The target is the growth inhibitor PemK from Streptosporangiales, or possibly one domain of it: MSDHRFGEVWTVQLGDRQEDRLIVSGDFYHTLYGDNVLTAHVAPADMARSLTAFVVDVGDGQAAMVDRISTVAVTRLKSKVGNLPEAQLSDVRSMIGTIFGLTG

The starting binder is a nanobody of 120 residues: EVQLVESGGGLVQPGGSLRLSCTTSTSLSSLRAMGWYRQAPGKQRELVASIFRLGGTDYADSMKGRFTISRDNARNTVFLEMNNLTTEDTAVYYCNAFSLSSSGYTEHYWGQGTQVTVSS

The two are predicted to dock like this:
Amino acid sequence: MSDHRFGEVWTVQLGDRQEDRLIVSGDFYHTLYGDNVLTAHVAPADMARSLTAFVVDVGDGQAAMVDRISTVAVTRLKSKVGNLPEAQLSDVRSMIGTIFGLTG
Amino acid sequence: EVQLVESGGGLVQPGGSLRLSCTTSTSLSSLRAMGWYRQAPGKQRELVASIFRLGGTDYADSMKGRFTISRDNARNTVFLEMNNLTTEDTAVYYCNAFSLSSSGYTEHYWGQGTQVTVSS
């Protein structure tokens, strides 16, 4: 049973450092490819906004940069630390569509 | 080690409300998540609600709309507001904290529980 879903924020363990990441891969993808997730990088909100327009606030002054995507092994997902409300999930889906040219 | 102290349990009539509190011995910002679980006699302990370090929350489906988890970071305290209580909500309620060490070890910490009794 998968514990992780699209739109959740997780702390990941990368060697001896930890980072927060927003899961941007869909739940069907997780069913098919259960070993990995695609994640957006998280940074302080002011820094994130200085780097890209594709930004979603994730709480505690942090934001996800939806165009800064990396693959993470599921085994490195250590702790759920947040989830996005539905309005922000809709924003993330729209951003993904724009970033990958899927709309329109 | 994280110490958790619950308070606010008691006897209440059906349809009533209670507010549970859980105070931690450490900063809430150092924990990944906190939550409330409950255990009724003869039943398994079940998740009631979680609140995450970044502020998101999850609720068990059966608590939807009646219970609210919240926190006060300045006081290292997490709350559970329980409304429209029924006799089926009678249980010991446990505070839980979830931590992640710098080396990646996870740990759950538990309070001793507070009794909630809903009875006419």

The site lies mainly on the target's strands, with Val9, Thr11, Gln13, Gln18 and Asp20 beside the stretch from Lys78 to Asn83. The nanobody reaches it with Arg32 in CDR1, positions 52 to 58 in CDR2, and positions 98 to 104 in CDR3. Numbering is sequential along each chain, without an antibody scheme.

All the structures here, and the effect of every mutation, come from computer prediction rather than measurement. Each variant is built on the working design, the best one so far, and compared with it. Mutations are always in the binder.

## Variant 1: positions 57 and 100

We change threonine 57 to asparagine and leucine 100 to histidine, and the modelled interface deteriorates. Thr57 starts with a backbone hydrogen bond to the target's Asn83, while Leu100 rests against its Thr11, Gln18 and Lys78. A polar ring may suit that surface less well than leucine, but the variant has no reliable pose to inspect.

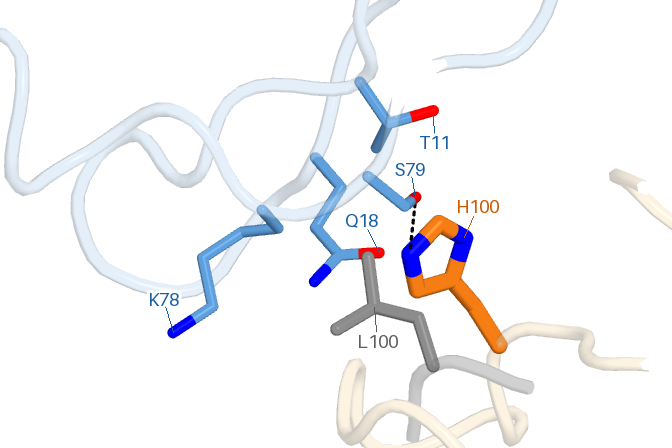
Leucine 100 to histidine near Thr11, Gln18 and Lys78, with the old side chain gray, the new one orange and target residues blue. In every panel, a dashed line is a polar contact in that particular model; some don't hold up in repeat predictions, and the text doesn't count them.

## Variant 2: positions 58 and 102

Aspartate 58 to threonine, with serine 102 to alanine, gives a poorer predicted binder. Asp58 makes a salt bridge with the target's Lys80 and a hydrogen bond to its Asn83, and threonine lacks the charge for that bridge. Ser102 has a backbone hydrogen bond to the target's Gln13. The new contacts are too uncertain to read.

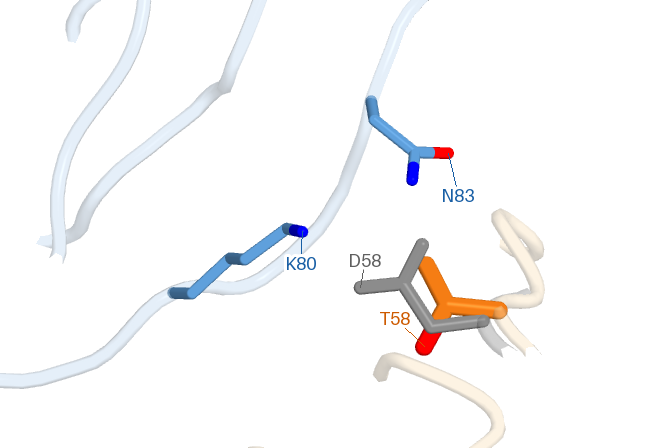
Aspartate 58 to threonine by target Lys80 and Asn83, overlaid on the earlier pose.

## Variant 3: positions 52 and 53

Next come phenylalanine 52 to histidine and arginine 53 to serine. The modelled interface deteriorates, and the binder's placement becomes uncertain. Phe52 normally covers the target's Lys80, Val81 and Gly82, and Arg53 pairs with its Asp20. Losing either the hydrophobic ring or the positive charge could be responsible.

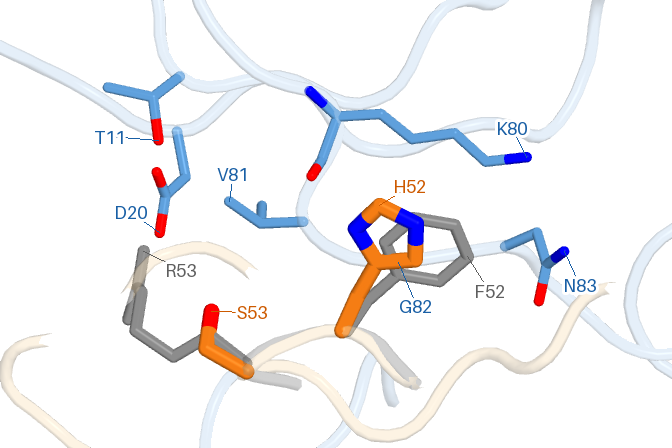
Phenylalanine 52 to histidine and arginine 53 to serine near target Asp20, Lys80 and Val81, overlaid on the earlier pose.

## Variant 4: positions 58 and 104

With aspartate 58 to histidine and glycine 104 to tyrosine, we get a poorer predicted binder. Again the charge facing the target's Lys80 is removed, and a large ring arrives where glycine only grazes its Gln13, Gln18 and Lys78. No dependable pose emerges to separate these effects.

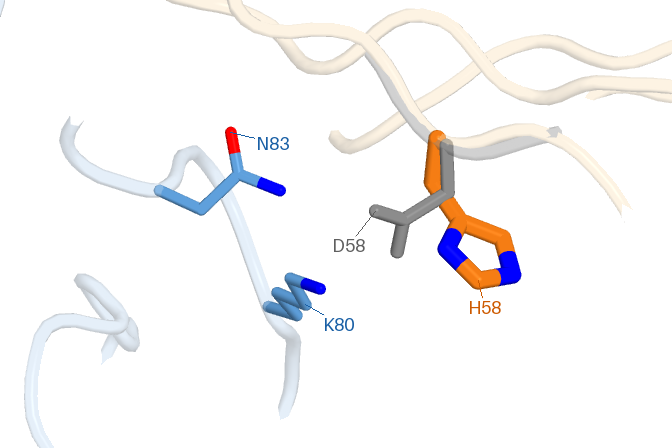
Aspartate 58 to histidine by target Lys80 and Asn83, overlaid on the earlier pose.

## Variant 5: positions 57 and 100

Now we try threonine 57 to valine and leucine 100 to valine. The modelled interface deteriorates, leaving no trustworthy pose. Valine is hydrophobic but shorter than leucine, so it may fall short of the target's Thr11, Gln18 and Lys78. We still hold the starting design.

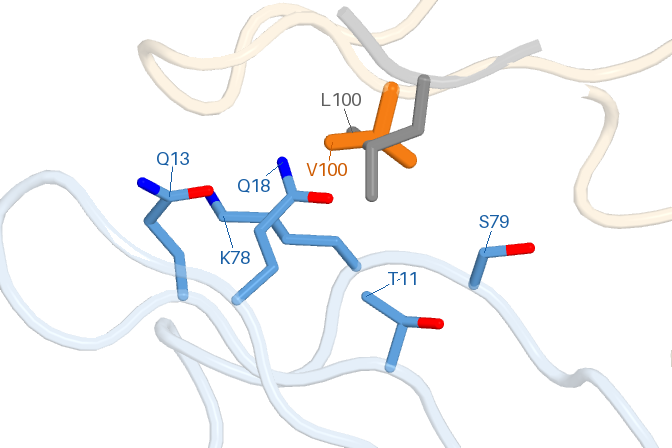
Leucine 100 to valine near target Thr11, Gln18 and Lys78.

## Variant 6: positions 32 and 57

Here we make arginine 32 to glutamine and threonine 57 to serine, and the modelled interface improves greatly. Gln32 keeps arginine's packing on the target's Ser79 and Val81, but trades a hydrogen bond to Gln18 for bonds to Thr11 and Ser79. Ser57 loses the bond to the target's Asn83 and just brushes it.

The binder's Arg53 also gains a hydrogen bond to the target's Thr11, along with packing and a backbone-to-backbone bond at Val81. A shorter, neutral neighbour may let it settle closer, though we cannot credit either mutation alone. Both enter the working design.

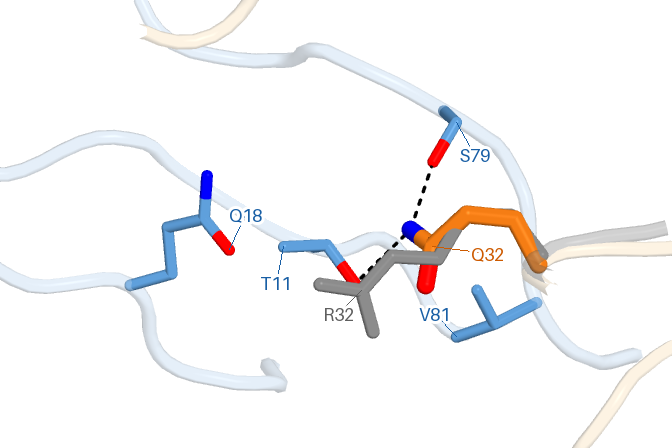
Arginine 32 to glutamine among target Thr11, Gln18, Ser79 and Val81.

## Variant 7: positions 56 and 103

Glycine 56 to tyrosine and serine 103 to glutamate make a poorer predicted binder. Where glycine skims the target's Asn83, tyrosine lies along Gly82 to Pro85. But Phe52 loses the target's Gly82, and Asp58 its bond to Asn83, so the new packing seems to displace existing contacts. Position 103 stays marginal.

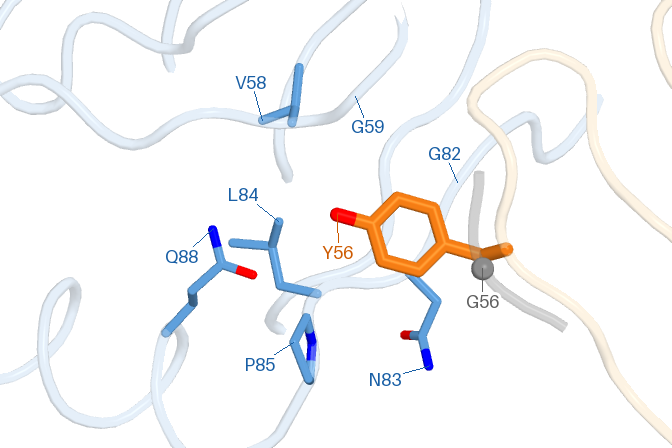
Glycine 56 to tyrosine beside target Gly82, Asn83, Leu84 and Pro85.

## Variant 8: positions 32 and 100

We take glutamine 32 to arginine and leucine 100 to tyrosine, and the modelled interface deteriorates sharply. This removes the amide that bonds to the target's Thr11 and Ser79, and puts a bulkier group by its Gln18 and Lys78. Crowding is plausible, but the pose is too doubtful to show it.

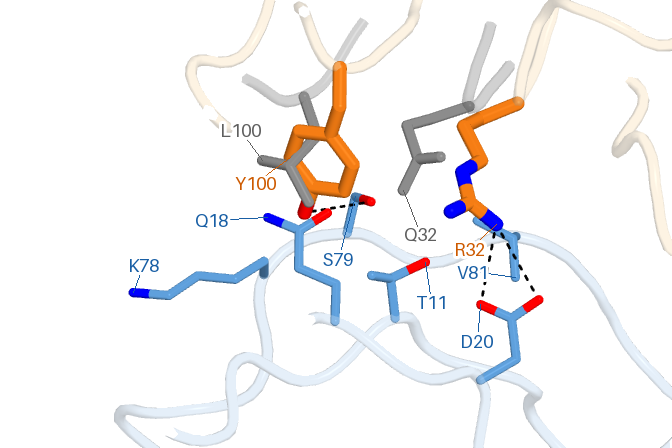
Glutamine 32 to arginine and leucine 100 to tyrosine near target Thr11, Gln18 and Ser79.

## Variant 9: positions 53 and 103

The pair arginine 53 to lysine and serine 103 to glycine yields a poorer predicted binder. Lysine preserves the contacts with the target's Asp20 and Val81, but loses the hydrogen bond to Thr11. Leu54 picks up the target's Gly59, and position 103 remains peripheral. Arginine's branched tip, able to bond to several partners at once, probably offers more than charge.

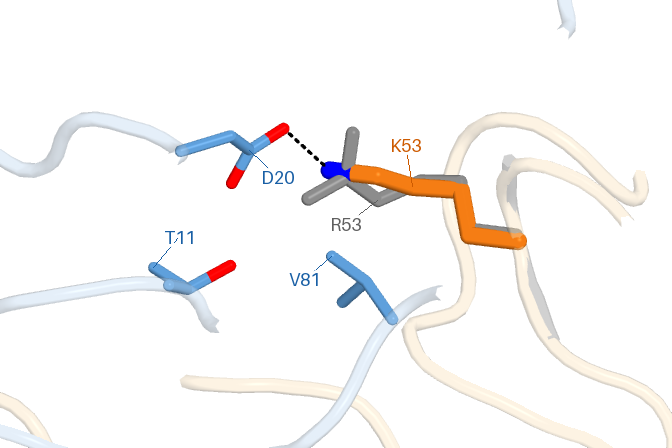
Arginine 53 to lysine by target Thr11, Asp20 and Val81.

## Variant 10: positions 56 and 57

When we introduce glycine 56 to leucine and serine 57 to glutamate, the modelled interface deteriorates badly. Both original residues only graze the target's Asn83. Larger side chains may disturb this part of CDR2, although without a reliable pose that remains a guess.

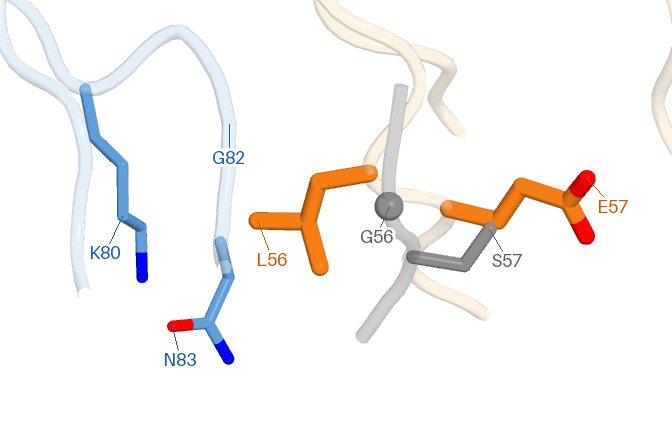
Glycine 56 to leucine and serine 57 to glutamate near target Lys80, Gly82 and Asn83.

## Variant 11: positions 55 and 102

Glycine 55 to asparagine, alongside serine 102 to aspartate, produces a much poorer predicted binder with no settled placement. Gly55 lightly touches the target's Val81 to Asn83, where a side chain may not fit. Ser102's backbone bond to the target's Gln13 could also depend on the loop's shape.

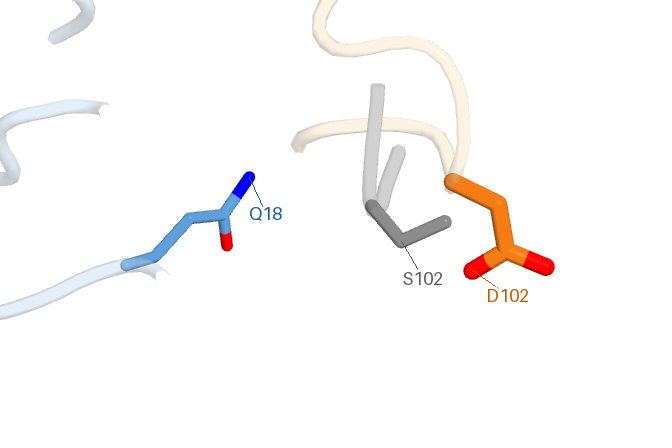
Serine 102 to aspartate near target Gln18, overlaid on the earlier pose.

## Variant 12: positions 32 and 98

This time it is glutamine 32 to arginine and phenylalanine 98 to serine. The modelled interface deteriorates steeply. Arg32 still packs on the target's Ser79 and Val81 but lacks glutamine's hydrogen bonds, and Ser98 gives up phenylalanine's contact with Ser79. New backbone bonds, from Gly55 to the target's Asn83 and Gly104 to its Gln13, do not compensate.

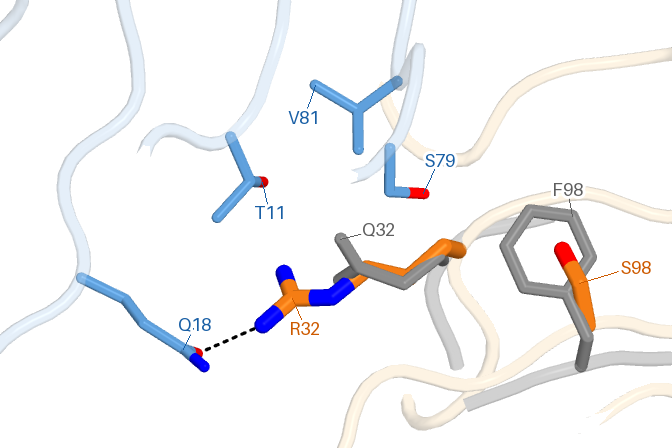
Glutamine 32 to arginine and phenylalanine 98 to serine near target Thr11, Ser79 and Val81.

## Variant 13: positions 98 and 104

Phenylalanine 98 to asparagine plus glycine 104 to glutamine is a poorer predicted binder. Asn98 hydrogen-bonds to the target's Ser79, Gln104 packs on its Gln13, and Gly55 bonds to its Asn83. However, Gln32 loses its bond to Ser79 and Ser102 its bond to Gln13, as though the newcomers compete for the same partners.

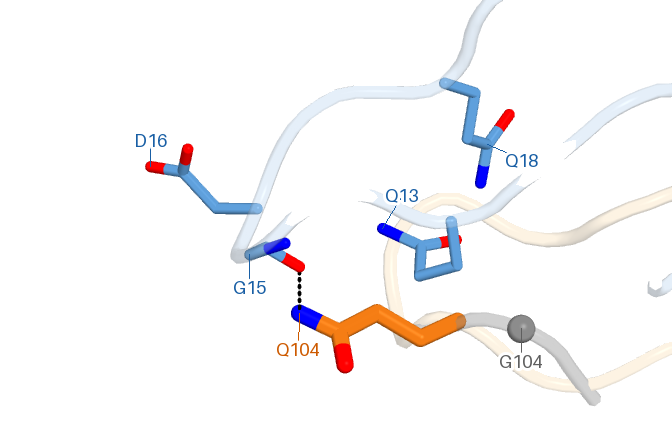
Glycine 104 to glutamine by target Gln13, Asp16 and Gln18.

## Variant 14: positions 103 and 104

We change serine 103 to threonine and glycine 104 to serine. The result is a far poorer predicted binder, with no credible pose. The original residues hardly meet the target, so their contacts do not explain this. CDR3 may rely on glycine's backbone freedom.

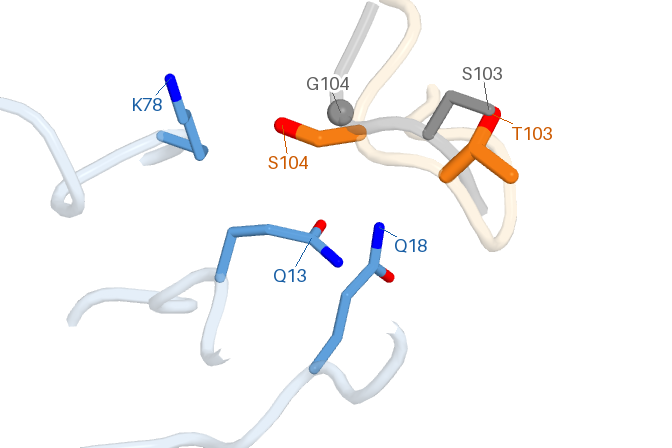
Serine 103 to threonine and glycine 104 to serine near target Gln13, Gln18 and Lys78.

## Variant 15: positions 32 and 52

With glutamine 32 to asparagine and phenylalanine 52 to histidine, the modelled interface deteriorates severely. The shorter amide may not reach the target's Thr11 and Ser79, and histidine is a more polar cover for its Lys80 to Gly82. The pose is too uncertain to check either idea.

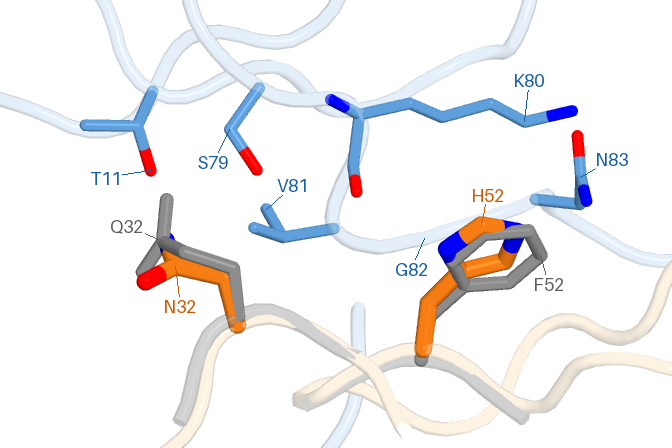
Glutamine 32 to asparagine and phenylalanine 52 to histidine near target Thr11 and Ser79 to Gly82.

## Variant 16: positions 55 and 58

Glycine 55 to arginine and aspartate 58 to threonine give a much poorer predicted binder, again without a firm pose. A long side chain now occupies a position close to the target's backbone, and its Lys80 loses an acidic partner. Either could be costly.

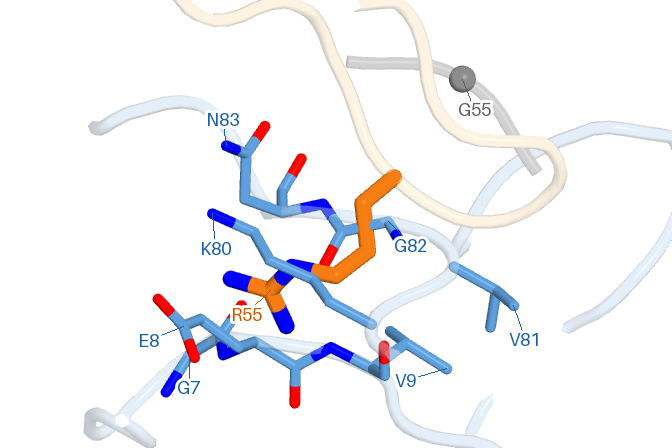
Glycine 55 to arginine near target Val9 and Val81 to Asn83, overlaid on the earlier pose.

## Variant 17: positions 52 and 58

On making phenylalanine 52 to tyrosine and aspartate 58 to leucine, we see the modelled interface deteriorate sharply. Leucine can supply neither the salt bridge to the target's Lys80 nor the side-chain bond to its Asn83. With no dependable pose, we cannot tell whether tyrosine's hydroxyl adds to the damage.

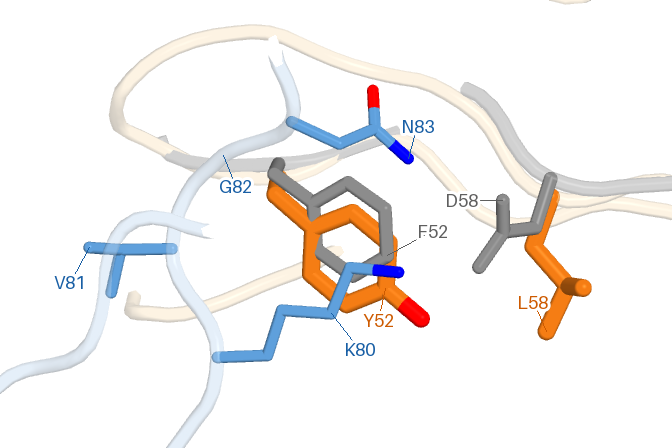
Phenylalanine 52 to tyrosine and aspartate 58 to leucine near target Lys80 to Asn83, overlaid on the earlier pose.

## Variant 18: positions 57 and 98

Serine 57 to aspartate and phenylalanine 98 to aspartate make a better predicted binder, and both join the working design. Asp57 only brushes the target's Asn83, as serine does, and Asp98 drops the packing on its Ser79 without any steady replacement.

Gly55 gains a backbone bond to the target's Asn83, but so it does in variants 12 and 13, so the contacts do not really explain the gain. Added negative charge might complement the target's Lys78 and Lys80 from a distance.

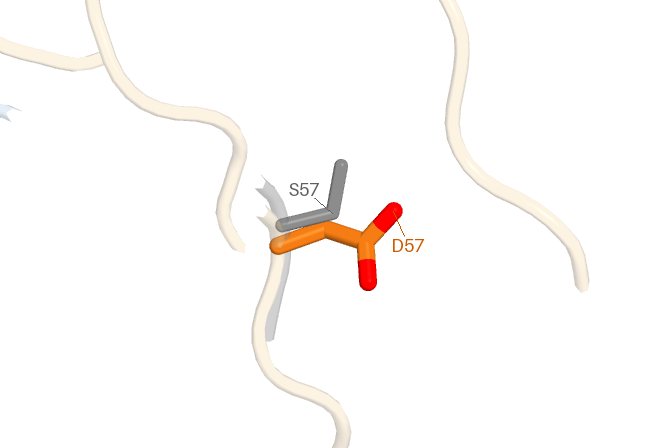
Serine 57 to aspartate, with no target residue near enough to draw.

## Variant 19: positions 54 and 103

We make leucine 54 to glycine and serine 103 to aspartate, and the modelled interface deteriorates greatly. Gly54 keeps the backbone bond to the target's Val81 but loses leucine's packing on Val9, Val58 and Val81. Gly55's bond to the target's Asn83 goes too, while Arg53 gains a salt bridge with its Asp60. Since position 103 still scarcely touches the target, the exposed hydrophobic patch is the likelier cause.

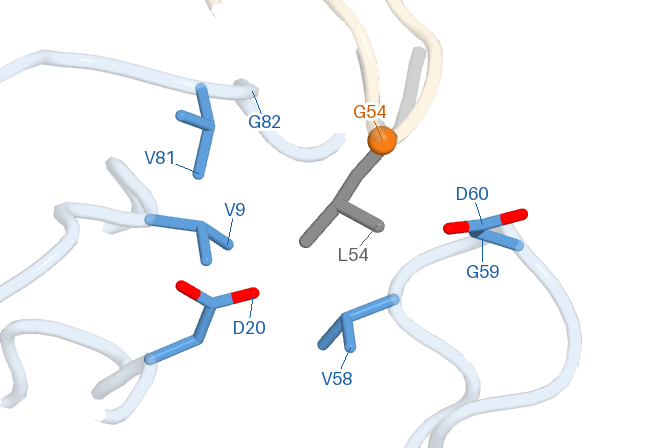
Leucine 54 to glycine by target Val9, Val58 and Val81.

## What this target wants

The best design is variant 18, which differs from the start at Gln32, Asp57 and Asp98. It is a far better predicted binder, although its modelled interface is only moderately confident.

Its sequence is: EVQLVESGGGLVQPGGSLRLSCTTSTSLSSLQAMGWYRQAPGKQRELVASIFRLGGDDYADSMKGRFTISRDNARNTVFLEMNNLTTEDTAVYYCNADSLSSSGYTEHYWGQGTQVTVSS

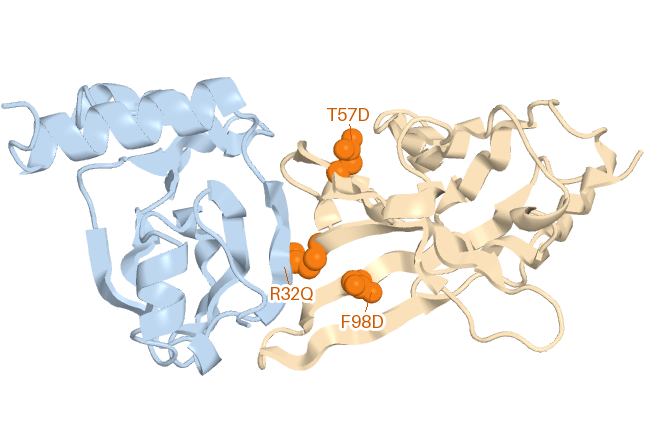
The final complex, with the target pale blue, the binder pale orange and side chains changed from the start as orange spheres.

Because the mutations come in pairs, each preference is an inference. The predictions favor a CDR2 that follows the target's strand from Lys80 to Asn83, with backbone bonds from positions 53, 54 and 55. They favor phenylalanine at 52 over that strand, arginine at 53 for the target's Asp20 and Thr11, leucine at 54 for its valine patch, and aspartate at 58 for its Lys80 and Asn83.

In CDR1, they favor glutamine at 32, reaching the target's Thr11 while packing on Ser79 and Val81. In CDR3, they favor leucine at 100 against the target's Thr11, Gln18 and Lys78, with serines 101 and 102 making backbone bonds to its Gln18 and Gln13. Aspartates at 57 and 98 are favored together, despite little direct contact.

The predictions argue against putting side chains on glycines 55, 56 and 104, removing the charge at 58, stripping the leucine from 54, or gaining a new contact at the expense of those already in place.